The starting design is a nanobody against antibiotic biosynthesis monooxygenase from Enterobacterales, and it sits with its CDR3 loop paired along a target strand.

Target sequence: MSEIKVVALIKAMPEHRAAVDKAVRAMVAPSRSEPGCIQYDLHEEQGHPGAFVFIERWTSEQALKEHMAMSYHDAFLAELEGKLVSLEVKKLTQL

Starting design: QVQLQESGGGLVQAGGSLRLSCAVSGSDISNFRVGWYRQAPGKQREFVASIRSDGSTKYRDSVKGRFTISRDNAKNTVYLQMNSLKPEDTAVYYCNALNLGPSDGVIYQLYWGQGTQVTVSS

The two are predicted to dock like this:
Amino acid sequence: MSEIKVVALIKAMPEHRAAVDKAVRAMVAPSRSEPGCIQYDLHEEQGHPGAFVFIERWTSEQALKEHMAMSYHDAFLAELEGKLVSLEVKKLTQL
Amino acid sequence: QVQLQESGGGLVQAGGSLRLSCAVSGSDISNFRVGWYRQAPGKQREFVASIRSDGSTKYRDSVKGRFTISRDNAKNTVYLQMNSLKPEDTAVYYCNALNLGPSDGVIYQLYWGQGTQVTVSS
């Protein structure tokens, strides 16, 4: 089974940049501790304050589903509610 | 493709009421979190209210008790009932929808409508 690759694009509303920054940073350590997590790297888009990017690799579809079902993942989405200009999380197929 | 259309805006006297509608096409909203936001001239867009798929709601403190968000999944529509309107509620109101259900290749996506003007005269 191929690894599952994910990109998450999160753009904070300007007045909520600090809160979203804190929330996205808080996701890194617990996500990396999941047995199915191969890569979980947080970035900020160059020249675009508050535009965050996660680059993720998971061992399987099941591992990704387990990540999305974690209580801290639910808490993360709840913290972001009302604070985003955009949110997009996509699974990728390598060509 | 998912599209959101707001309606129900207009001019109303202070103390009056309006009901905004957010009609969603291109997908069933049963798994969506839908929210209302507003933007006054020269200000940043701000959260007003949201409703999750399980019917739970969240409100900006300044609108609690005056505004009610509701959903009608059969009509694929979310409503914002705005009562006791004040001049400071004047803004363009936008709905957005967050797709939390699985689809091929997209796990989460936030969609925005084009907005509807609400003007509250004193």

Numbering runs sequentially along each chain, without an antibody scheme. The binder's Gly105, Ile107, Tyr108 and Leu110 make backbone hydrogen bonds along the target's Leu87 to Lys91 stretch, while Ile107 and Tyr108 also reach helical residues beside it. The binder's Arg33, Ser50 and Arg52 gather around target Glu81, and its framework residues Tyr37, Phe47 and Trp112 cover the area around target Met13 and Gly82. All structures and binding outcomes here are computational estimates, and none has been measured.

## Variant 1: Ile107Arg/Gln109Asn

What happens when CDR3 takes Ile107Arg/Gln109Asn? Predicted affinity is far lower, so the starting design stays. Ile107 lay against target Val6, Met68, Val89 and Lys91, whereas Gln109 only grazed Leu87 and Glu88. The variant cannot be placed reliably on the target. Arginine plausibly suits neither the greasy patch nor its lysine, though the two swaps are not separated.

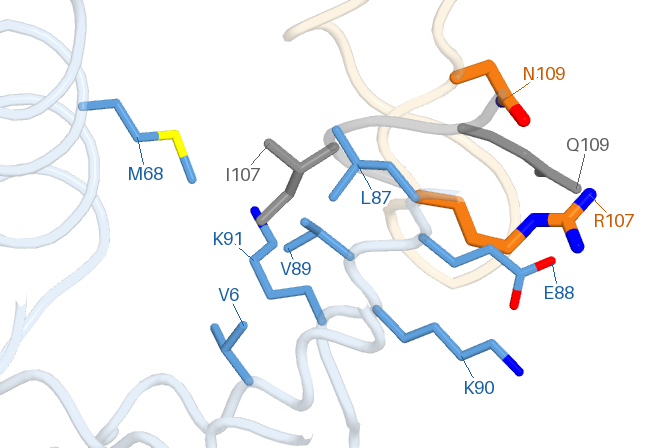
Ile107Arg/Gln109Asn, with old side chains in gray, new ones in orange, and target residues including Val6, Met68, Glu88 and Val89 in blue. In every panel, a dashed line is a polar contact in that particular model; the text goes by what most predictions agree on, which may be fewer bonds.

## Variant 2: Gly105Ser/Leu110Val

How does Gly105Ser/Leu110Val, also in CDR3, compare? Its predicted affinity is lower. Ser105 keeps the backbone bond to target Lys91. Val110 still bonds to and rests on target Leu87 but gives up Ser86, and the binder's Trp112 loses its hydrogen bond to target Val85. The contacts suggest that the shorter side chain at 110 is the problem.

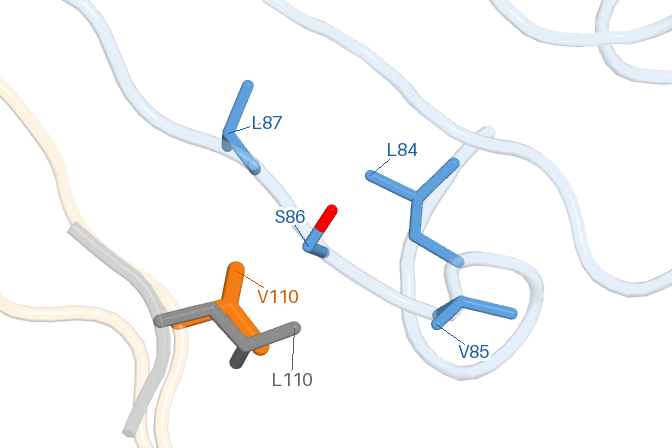
Leu110Val beside target Leu84, Val85, Ser86 and Leu87.

## Variant 3: Arg33Lys

What does Arg33Lys do in CDR1? Predicted affinity is about unchanged, and the swap is not kept. Lysine lies against target Glu81 and forms a salt bridge with it, as arginine did. Either long, positive side chain appears to serve here.

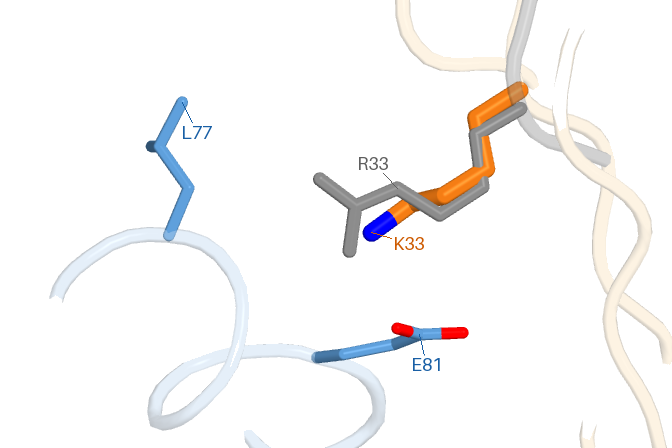
Arg33Lys with target Leu77 and Glu81.

## Variant 4: Leu98Asn

What follows from Leu98Asn, near the start of CDR3? Predicted affinity falls sharply. Leu98 rested on target Leu87, and with asparagine no dependable binding arrangement emerges. The two side chains are similar in shape, so the likely cost is putting a polar amide against a hydrocarbon that offers it no hydrogen bonds.

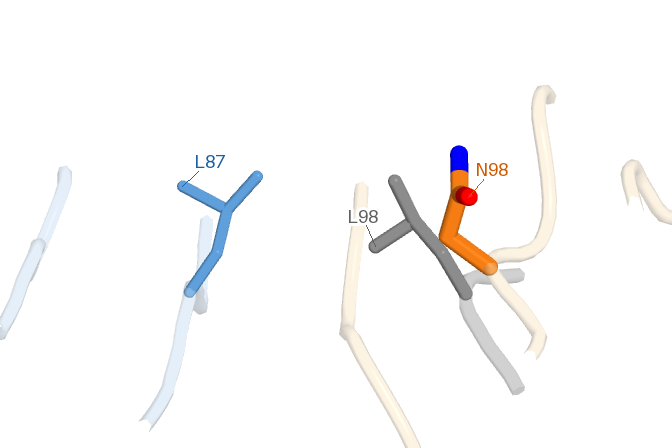
Leu98Asn next to target Leu87.

## Variant 5: Leu110Val

How does Leu110Val fare alone? Predicted affinity is far lower than for the starting design. Leucine covered target Ser86 and Leu87, while this variant has no trustworthy placement. Valine branches close to the backbone and probably lacks the reach. Why the loss was milder alongside Gly105Ser is not evident from the contacts.

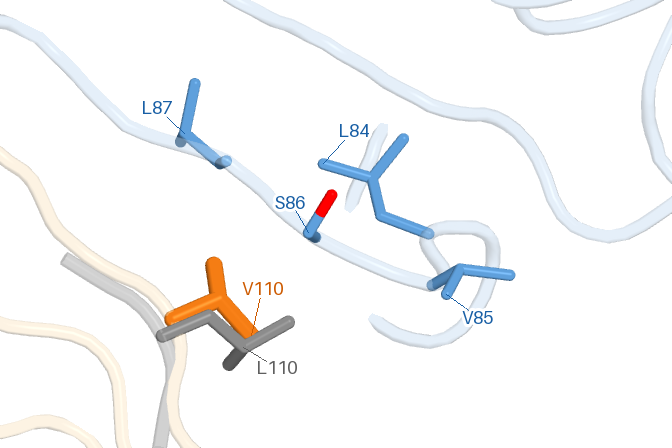
Leu110Val against the target stretch from Leu84 to Leu87.

## Variant 6: Tyr108Val

What is the effect of Tyr108Val in CDR3? It lowers predicted affinity. Tyrosine stretched from Leu87 and Val89 on the target strand to the helical residues Met68, His73 and Leu77. Valine keeps the strand contacts, including the backbone bond to Val89, but loses the helical ones. This position seems to need enough length to span the gap.

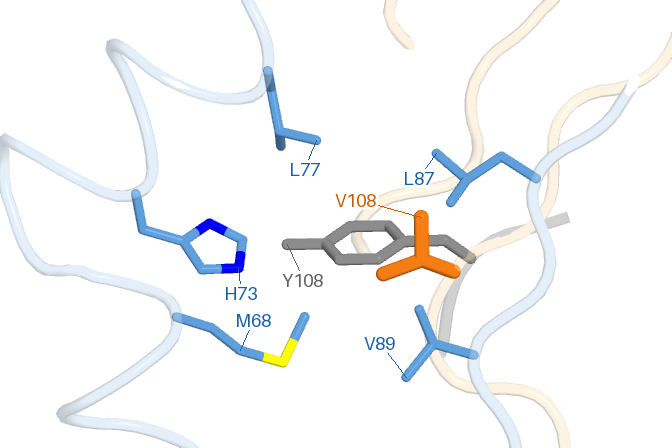
Tyr108Val among target Met68, His73, Leu77, Leu87 and Val89.

## Variant 7: Ile107Glu

And Ile107Glu, one position earlier? Predicted affinity is much lower. Glutamate only brushes target Val89 and Lys91, and both the packing on Val6 and Met68 and the backbone bond to Val89 disappear. No salt bridge to Lys91 forms in return. Removing water from a charged group is costly, which probably keeps it out of this mostly nonpolar patch.

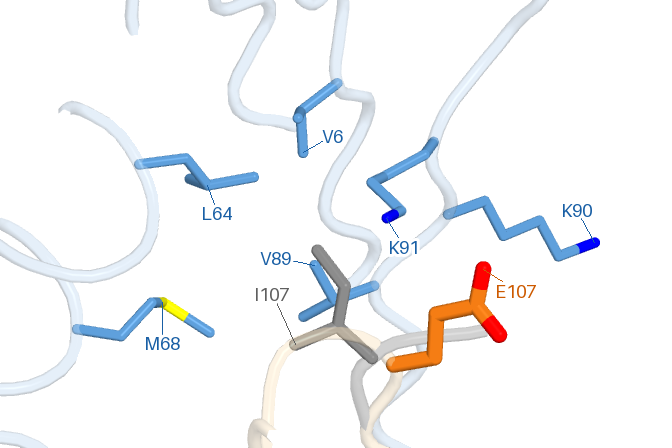
Ile107Glu with target residues including Val6, Met68, Val89 and Lys91.

## Variant 8: Arg33Pro/Leu110Arg

What comes of Arg33Pro/Leu110Arg, in CDR1 and CDR3? Predicted affinity drops steeply, and the binder's position becomes uncertain. Proline cannot replace the salt bridge to target Glu81, and arginine brings a charge to where leucine met target Ser86 and Leu87. Either swap, or both, could be responsible.

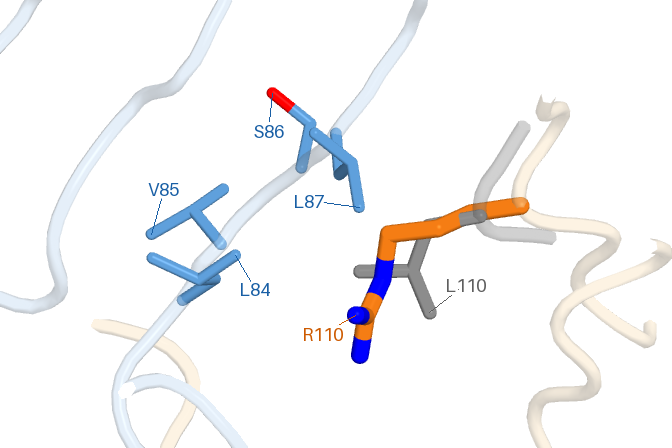
Leu110Arg near target Leu84, Val85, Ser86 and Leu87.

## Variant 9: Gly105Phe/Ile107Ala

How does CDR3 respond to Gly105Phe/Ile107Ala? The variant has far lower predicted affinity. Phe105 merely skims target Lys91, Ala107 hardly reaches target Val89, and both backbone bonds are gone. Alanine may be too small for the space isoleucine filled, though the bulky phenylalanine could also disturb the strand pairing.

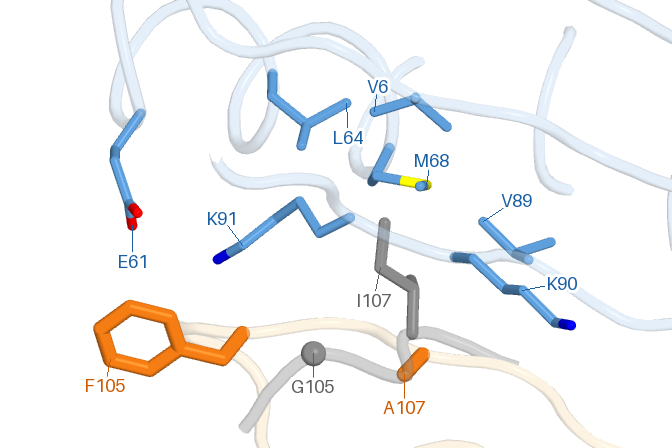
Gly105Phe/Ile107Ala with target residues including Val6, Met68, Val89 and Lys91.

## Variant 10: Val106Ser/Tyr108Met

Where does Val106Ser/Tyr108Met, in the same loop, leave the design? Predicted affinity stays roughly level, so the starting design remains the best design so far. Position 106 makes little contact either way. Met108 holds target Leu77, Leu87 and Val89 but lets go of Met68 and His73, and the binder's Arg52 loses its salt bridge to target Glu81. An aromatic ring at 108 thus seems dispensable, at least in this pairing.

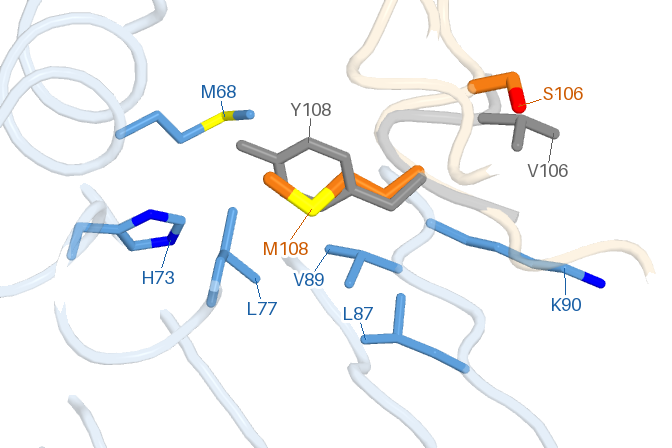
Val106Ser/Tyr108Met with target residues including Met68, Leu77, Val89 and Lys90.

## Variant 11: Gly105Gln

What does Gly105Gln do in CDR3? Predicted affinity is higher, making this the best design so far. The backbone bond to target Lys91 persists, and the binder's neighboring Asp104 gains a backbone hydrogen bond to that same lysine. Glutamine allows less backbone freedom than glycine, so it may steady the loop.

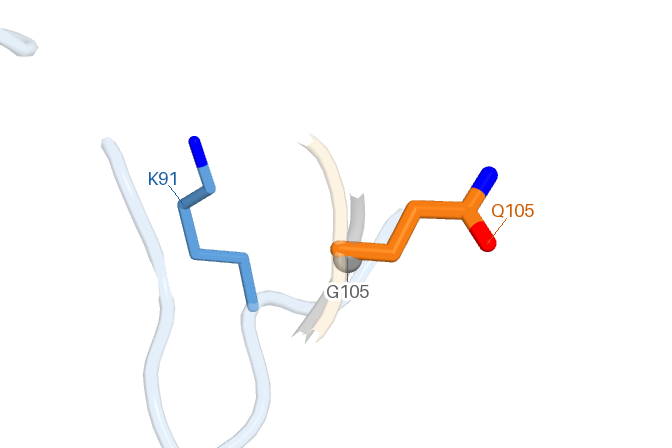
Gly105Gln beside target Lys91.

## Variant 12: Gln109Lys

With Gln105 in place, what is the effect of Gln109Lys in CDR3? Predicted affinity rises, and the swap is carried forward. In the preceding design, Gln109 leaned on target Glu88. Lysine preserves that contact and adds a salt bridge, the likely source of the gain, since its charge has an opposite partner right at hand.

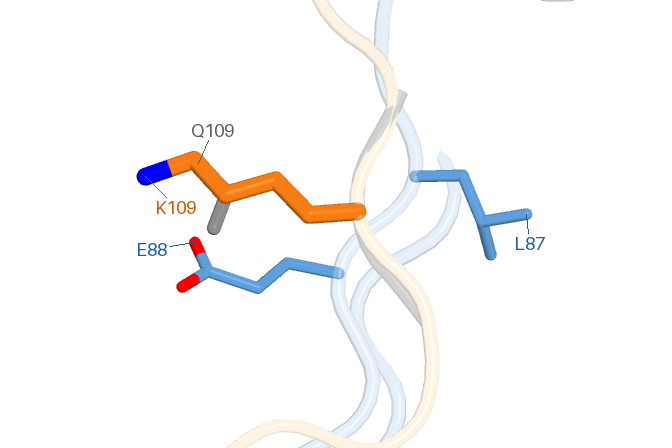
Gln109Lys with target Leu87 and Glu88.

## Variant 13: Arg52Leu/Leu98Phe

How does Arg52Leu/Leu98Phe, in CDR2 and CDR3, compare with the best design so far? Predicted affinity is far lower. Leu52 has no lasting contact where arginine formed a salt bridge with target Glu81, while Phe98 still meets target Leu87. Hydrogen bonds from binder Arg33 to target Leu77 and from binder Asp104 to target Lys91 also vanish. Lost charge and crowding by the ring are both possible causes.

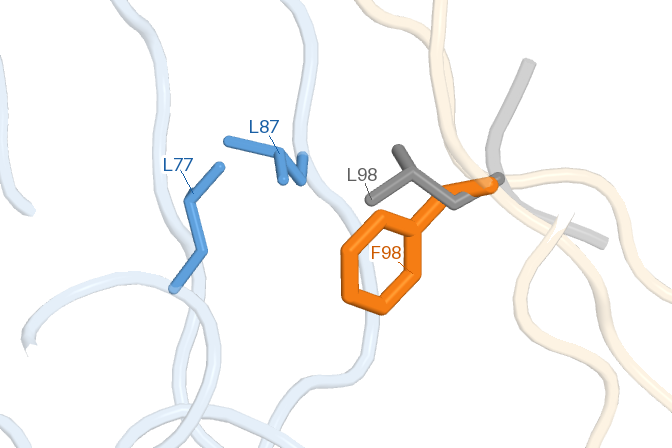
Leu98Phe with target Leu77 and Leu87.

## Variant 14: Lys58Val/Val106Ile

What about Lys58Val/Val106Ile, again in CDR2 and CDR3? There is a large fall in predicted affinity. Lys58 lightly touched target Ala78 and Glu81, and valine keeps neither contact. Val106 sat against target Lys90, which isoleucine only grazes. The binder's Arg33 and Tyr37 also lose their hydrogen bonds to the backbones of target Leu77 and Gly82. The modest local changes do not readily explain so large a loss, and neither swap can be singled out.

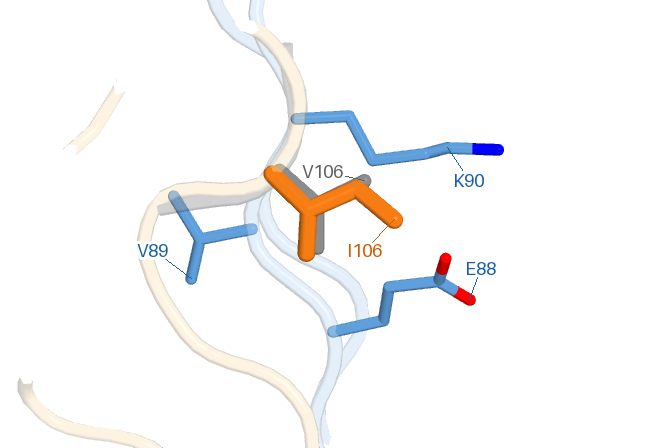
Val106Ile along target Glu88, Val89 and Lys90.

## Variant 15: Ser50Lys

What happens with Ser50Lys in CDR2? Predicted affinity comes out lower. Serine's hydrogen bond to target Glu81 becomes a salt bridge, and binder Trp112 gains a bond to the backbone of target Leu84. However, binder Arg52 loses its own bridge to Glu81, and Arg33 and Tyr37 lose their bonds to the target backbone. Lysine seems to displace existing partners at a site that is already well served.

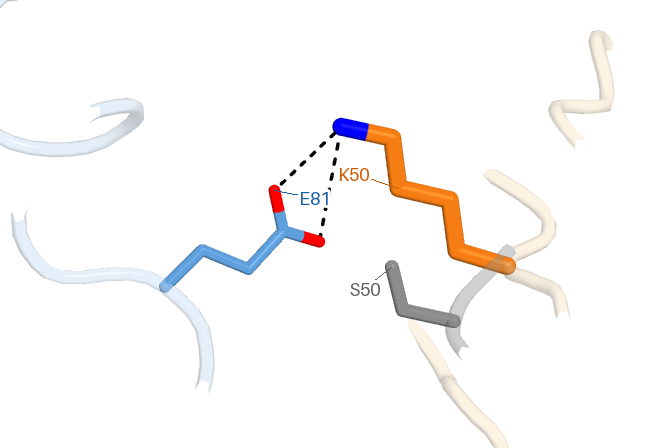
Ser50Lys next to target Glu81.

## Variant 16: Ile107Leu/Tyr108Leu

How does Ile107Leu/Tyr108Leu fare in CDR3? It has higher predicted affinity and becomes the best design so far. Leu107 retains target Lys91 but gives up Val6, Met68 and Val89, including the backbone bond. Leu108 keeps target Met68, Leu77 and Val89 while losing His73, and binder Arg45 comes away from target Met13. These thinner contacts do not explain the gain, which belongs to the pair. Both side chains do remain sizeable and hydrophobic.

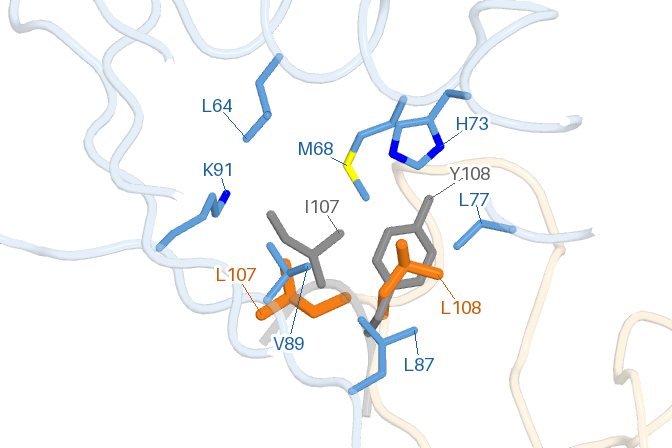
Ile107Leu/Tyr108Leu with target residues including Met68, His73, Leu77, Val89 and Lys91.

## Variant 17: Gln105Gly

What if Gln105Gly now restores the original CDR3 residue? Predicted affinity is lower, so glutamine stays. By this stage Gln105 has no persistent target contact, and glycine actually regains the backbone bond to target Lys91. Contacts therefore fail to account for the result, although it fits the idea that glycine leaves the loop too flexible.

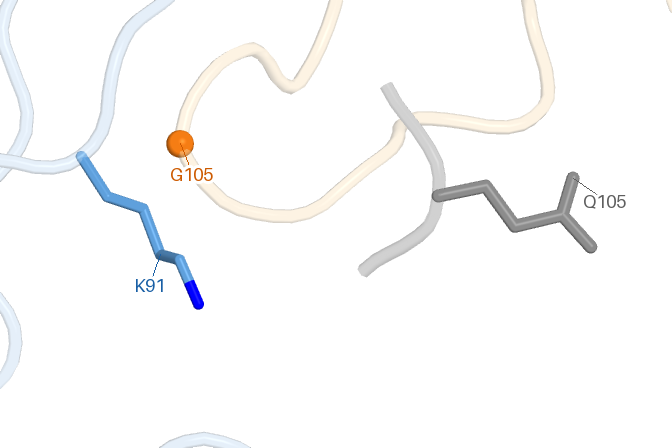
Gln105Gly near target Lys91, with the old binder laid onto the new pose.

## Variant 18: Pro102Glu

What does Pro102Glu do, earlier in CDR3? Predicted affinity decreases, and proline is retained. Neither residue touches the target consistently, so the contacts offer no explanation. Proline's rigid ring may help set the shape of the loop.

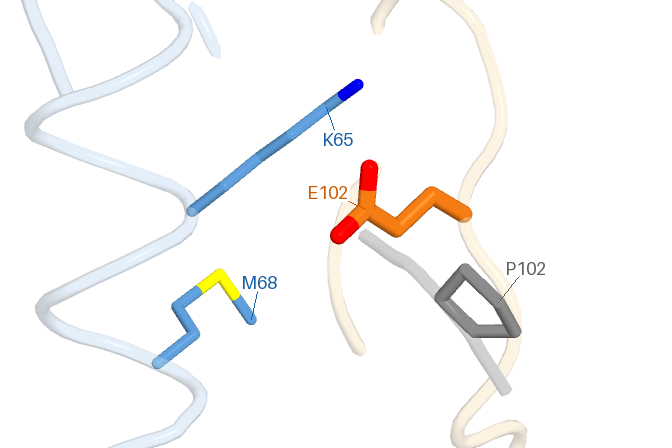
Pro102Glu with target Lys65 and Met68, the old binder overlaid on the new pose.

## The resulting design

The best design overall is variant 16, carrying Gly105Gln/Ile107Leu/Tyr108Leu/Gln109Lys. Its predicted affinity is far higher than that of the starting design, and its interface is modelled with confidence.

Final design: QVQLQESGGGLVQAGGSLRLSCAVSGSDISNFRVGWYRQAPGKQREFVASIRSDGSTKYRDSVKGRFTISRDNAKNTVYLQMNSLKPEDTAVYYCNALNLGPSDQVLLKLYWGQGTQVTVSS

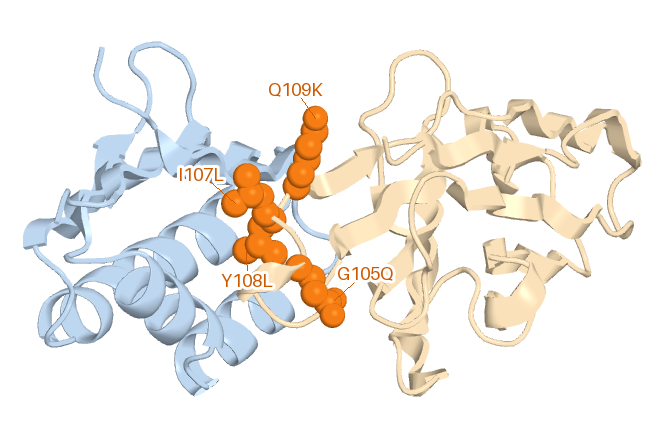
The whole final complex, with the target pale blue, the binder pale orange and side chains that differ from the start as orange spheres.

## What this target wants

The predictions favor a CDR3 that pairs with the target strand at Leu87 and Val89 and covers the nearby nonpolar surface. Leucines at binder positions 98, 107, 108 and 110 suit that role, with lysine at 109 facing target Glu88. Glutamine is preferred to glycine at 105, and proline to glutamate at 102, perhaps for loop shape.

Around target Glu81, the favored arrangement is a positive side chain at binder position 33, a small serine at 50 and arginine at 52. The framework aromatics Tyr37, Phe47 and Trp112 also carry the modelled interface, though none was varied.

The predictions argue against charge at 107, a polar amide at 98, short valines at 108 or 110, and an extra lysine at 50. In these models, an added charge pays where it finds an available partner, and the nonpolar patches call for hydrophobic side chains long enough to reach them.